# Variants of a minibinder against an MmcQ/YjbR family protein

The target is an MmcQ/YjbR family DNA-binding protein from Paenibacillaceae.

Target sequence: MSNDELKSELGLAMLRSAREIYSKLPSIEEKIDGFGHSVVKVGGKTFIMIGEGEEGNSPGMSIKADKETQQMLIARGDYSRTPYIGQHGWVSIHADRIQDWNELGELIVEAYLRQAPKKLRQSYLDSVKDR

Starting binder sequence: MTVEEIVELVRRMQEKETDEVGKETAKEAVEIVKKPVKEWPEEFEKLIEKYEKEIDIPVAAALLFIADKAKKALQ

All structures and binding effects described here are computed predictions, and none has been measured.

1. What does I57L + F65L, in binder helix 4, do to the starting design? Result: Predicted binding is essentially unchanged, so the start remains the incumbent, the best design so far. L57 keeps target I85 and H88 but loses W90, which binder P58 picks up. L65 keeps target Y84 but loses F35. The pair seems to preserve enough nonpolar contact, though neither edit is tested alone.

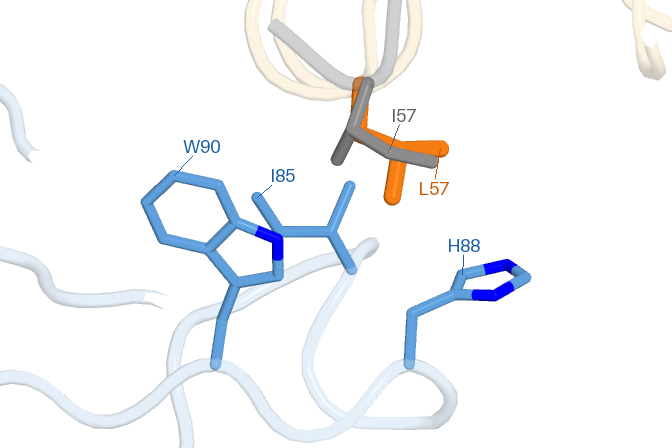
I57L beside target I85, H88 and W90, with the old side chain in gray, the new one in orange and target residues in blue. Here and below, any dashes link polar atoms that lie close in one sampled model; the text follows the consensus of the predictions, so the two can differ.

2. How does D68L, farther along helix 4, fare? Result: The mutant is predicted to bind more weakly and is set aside. Binder D68 hydrogen-bonds to target Y84, which a leucine side chain cannot do. That loss is a plausible cause, but the mutant cannot be placed reliably on the target, so its contacts are unknown.

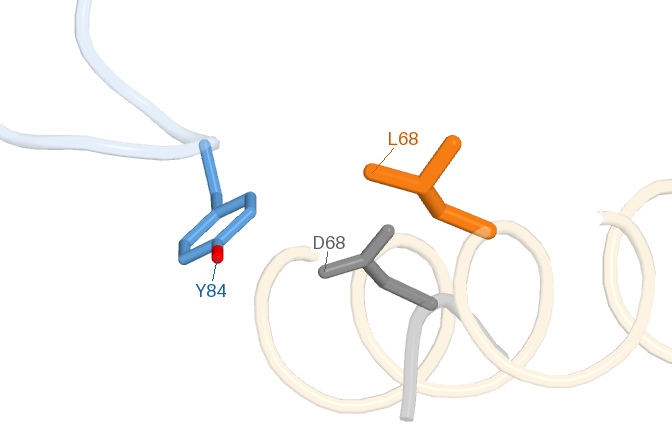
D68L shown with target Y84.

3. What follows from shortening an acidic side chain in helix 1 with E5D? Result: The edit is predicted to be tolerated, without a gain, and the incumbent stands. Binder E5 only grazes target M1, and D5 makes no lasting contact, so there appears to be little to lose.

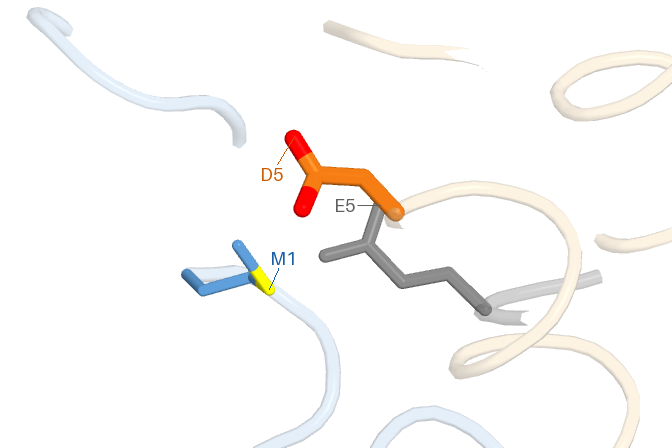
E5D shown with target M1.

4. What happens when A61E puts a charge on helix 4? Result: Computed binding stays about level, and the edit is not kept. Binder A61 rests against target I85. Glutamate reaches both I85 and Y84, and binder D68 also settles against target Y84. There is evidently room for a longer side chain, although the cost of placing a charge by these largely nonpolar residues may offset the added contact.

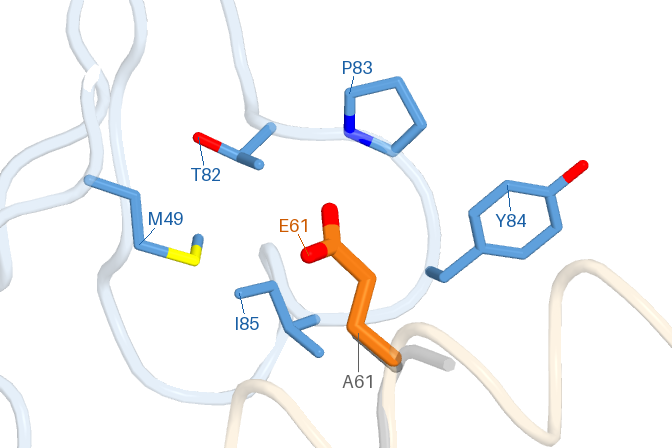
A61E among target M49, P83, Y84 and I85.

5. Does lengthening the acid at position 68 with D68E matter? Result: Predicted binding is about the same, so D68 stays. Glutamate retains the hydrogen bond to target Y84 and adds some packing against it. Taken with D68L, this suggests that a polar partner for the tyrosine matters more than its exact length.

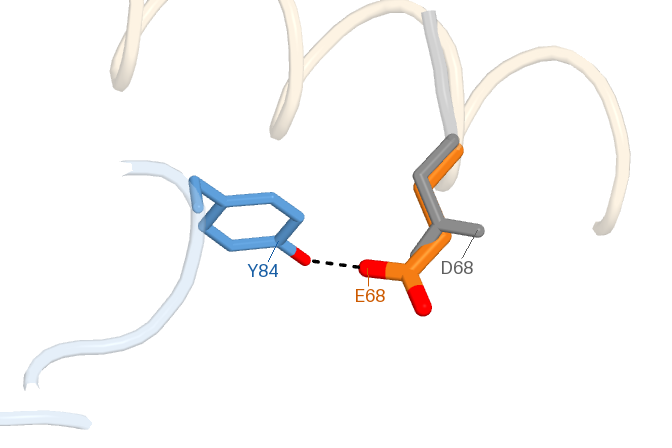
D68E next to target Y84.

6. How does A61Y + A73L, both in helix 4, compare with the incumbent? Result: This mutant is predicted to bind far more tightly and becomes the incumbent. Where alanine met only target I85, Y61 lies against H37, Y84 and I85. Binder P58 also gains contact with target V39, and binder D68 packs against target Y84. Position 73 has no stable target contact before or after. An aromatic ring filling the space at 61 is the likelier explanation, but the edits come together, so neither can be given the credit alone.

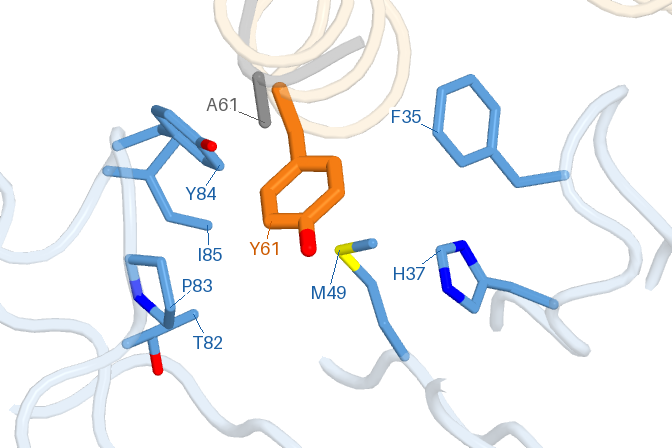
A61Y among target F35, H37, Y84 and I85.

7. What does adding a hydroxyl with F65Y do? Result: The predicted effect is neutral, and F65 is retained. The ring still contacts target F35 and Y84, and the tyrosine adds a hydrogen bond to target E54. Such a bond may do little more than replace those both groups would make with water.

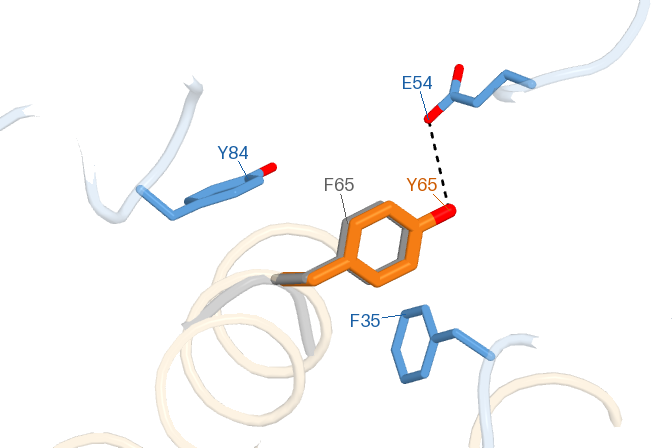
F65Y with target F35, E54 and Y84.

8. What is the effect of I66Y, at the next position in helix 4? Result: Computed binding goes up, and the edit is carried forward. Binder I66 has no persistent target contact, while Y66 just brushes target F35. Elsewhere, binder I57 gains target T46 and binder Y61 loses target H37. These small shifts do not clearly explain the improvement.

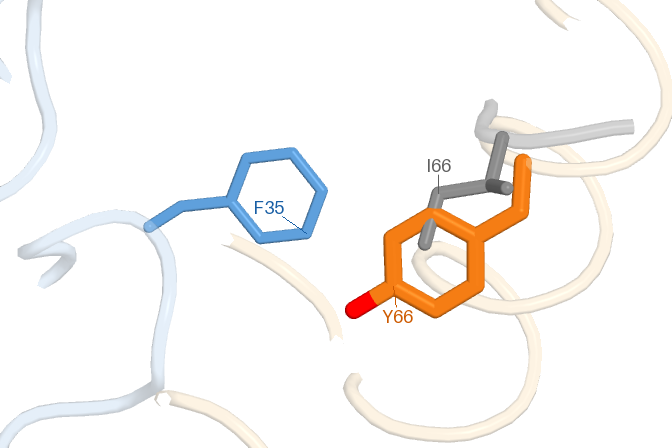
I66Y shown with target F35.

9. How does the design respond to A60L, early in helix 4? Result: Predicted binding is improved, making this mutant the incumbent. Alanine makes no lasting contact with the target, whereas leucine reaches target H88, a loop residue that binder I57 also touches. The larger nonpolar side chain probably extends that packed patch.

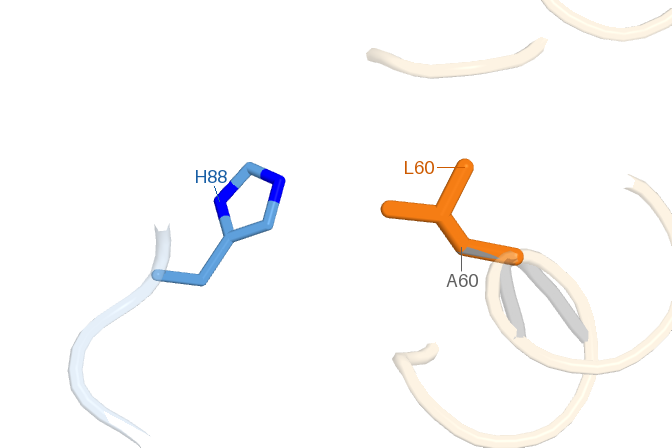
A60L next to target H88.

10. What happens when Y61F removes the hydroxyl at position 61? Result: Computed binding hardly moves, and Y61 stays. In this background, either ring sits against target F35, Y84 and I85. Whatever the position contributes therefore seems to come from the ring, with the hydroxyl dispensable.

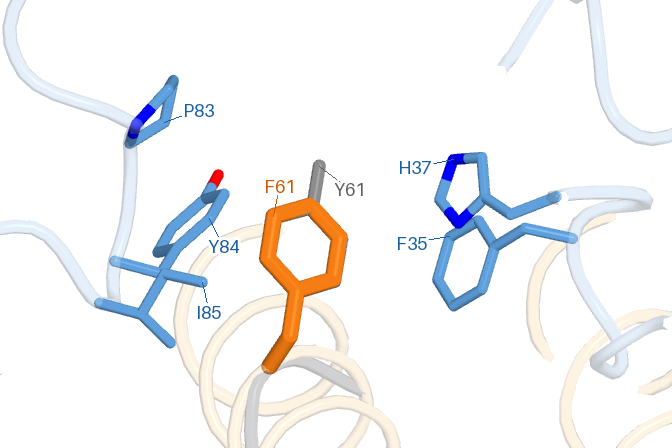
Y61F among target F35, H37, Y84 and I85.

11. Does it matter if R12K swaps one basic residue for another in helix 1? Result: The swap is predicted to be tolerated, but it does not displace the incumbent. Binder R12 lies against target G34 and hydrogen-bonds to its backbone. Lysine keeps the contact without the bond, suggesting that this bond adds little.

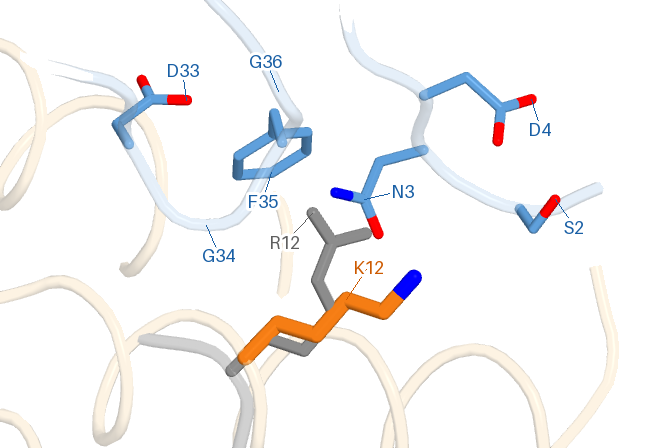
R12K near target S2, D33, G34 and F35.

12. What does D56Q do in the binder loop just before helix 4? Result: The mutant is predicted to bind far more weakly and is dropped. Binder D56 forms a salt bridge with target K41, nestles against K45 and T46, and hydrogen-bonds to both the backbone and side chain of T46. Glutamine merely skims target G44 and K45. Binder L9, R12 and K16 also lose their packing against target F35, G34 and D33, respectively. New contacts from binder M13, L60 and Y61 to target G34, I85 and H37 do not compensate. The short, charged aspartate appears to help seat the whole binder.

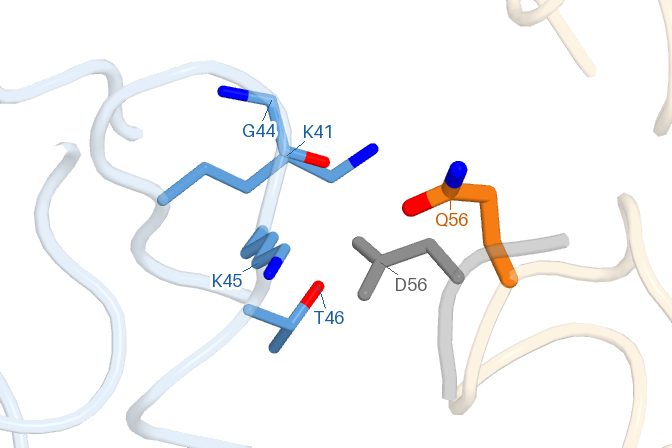
D56Q with target K41, G44, K45 and T46.

13. What comes of reversing a charge in helix 2 with E24K? Result: Predicted binding is effectively unchanged, as is the incumbent. Neither glutamate nor lysine holds a contact with the target, which probably explains the indifference to charge.

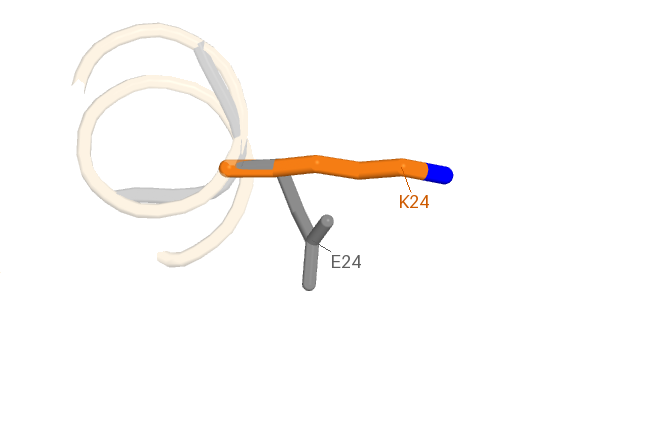
E24K, with no target residue near enough to be drawn.

14. How does T18E, in the loop after helix 1, fare? Result: Computed binding holds about steady, and T18 is kept. Its hydrogen bond to target K31 gives way to a salt bridge and packing with the same lysine. However, binder E18 also comes close to target E29, and repulsion between the acids may cancel the benefit.

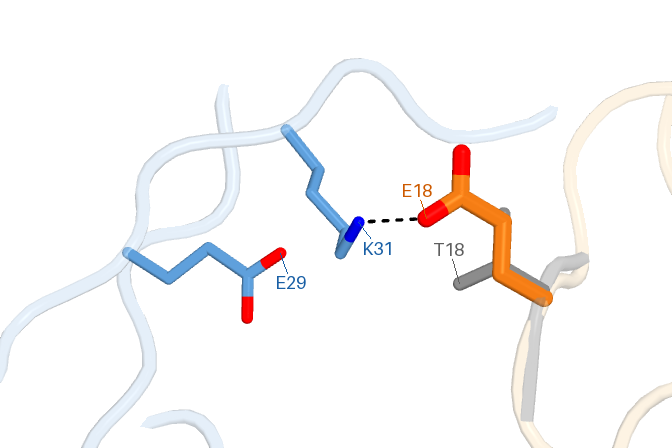
T18E near target E29 and K31.

15. What if D56I places a branched, nonpolar residue before helix 4? Result: The predicted effect is strongly negative, and the incumbent stands. No dependable bound arrangement emerges, so the new contacts cannot be described. An isoleucine side chain can neither pair with target K41 nor hydrogen-bond to target T46, which is the likely cause.

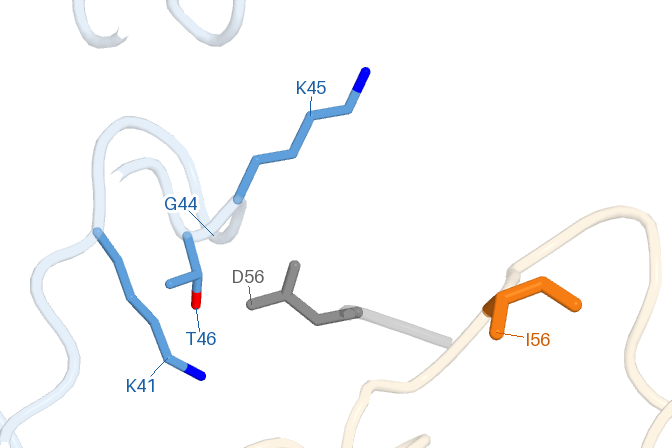
D56I overlaid on the incumbent's pose, with target K41, G44, K45 and T46.

16. What about D56H, which puts a polar ring at the same position? Result: The edit is predicted to be severely damaging and is not adopted. Histidine keeps none of the aspartate's contacts with target K41, K45 and T46. As with D56Q, binder L9, R12 and K16 lose packing against target F35, G34 and D33. Binder P58 gains target D33 and binder Y66 presses on target F35, which suggests a shifted binder. Polarity alone seems insufficient at 56, where the aspartate's charge and shape may both count.

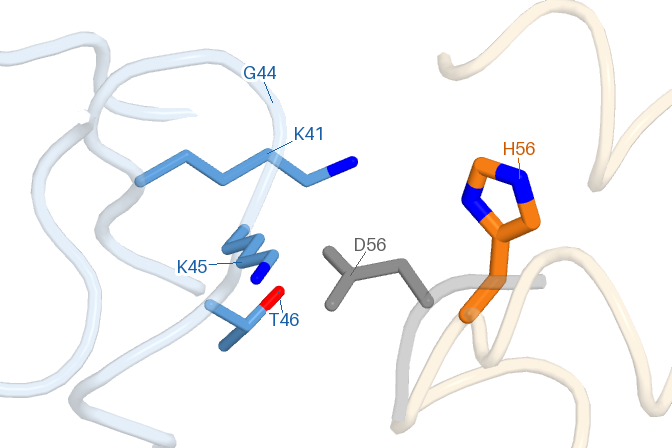
D56H with target K41, G44, K45 and T46.

The best design overall is mutant 9, which carries A60L + A61Y + I66Y + A73L and is predicted to bind far more tightly than the start. Its interface is modelled with confidence.

Final binder sequence: MTVEEIVELVRRMQEKETDEVGKETAKEAVEIVKKPVKEWPEEFEKLIEKYEKEIDIPVLYALLFYADKAKKLLQ

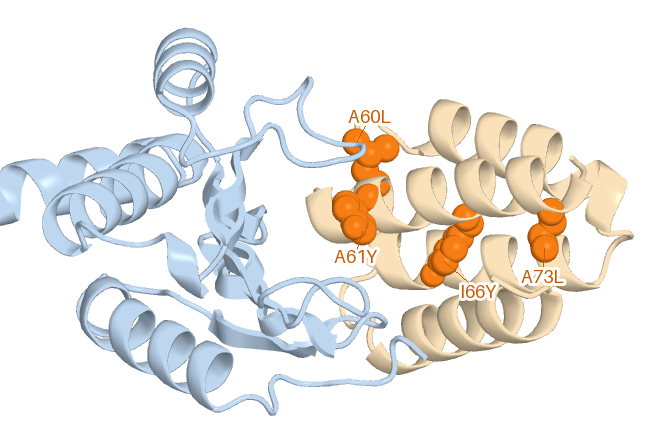
The final complex, with the target in pale blue, the binder in pale orange and the side chains that differ from the start as orange spheres.

The predictions favor, above all, an aspartate at binder position 56 to engage target K41 and T46. Glutamine, isoleucine and histidine all sharply reduce computed binding there.

They also favor a broad nonpolar face on helix 4. Binder I57 and P58 together cover target V39, T46, M49, I85, H88 and W90, and a leucine at 60 reaches target H88. An aromatic ring at 61, either tyrosine or phenylalanine, joins binder A62, L64 and F65 over the patch formed by target F35, Y84 and I85. Tyrosine is preferred to isoleucine at 66 for unclear reasons, while the contribution of binder L73 is unresolved. At 68, either acid serves as a partner for target Y84.

Binder L9, R12, K16 and T18 line the target stretch from K31 to F35, but the edits tried at 12 and 18 leave predicted binding about level. The predictions argue against replacing binder D56, against putting leucine at 68, and against counting on an extra hydrogen bond or salt bridge to help, particularly beside a like charge.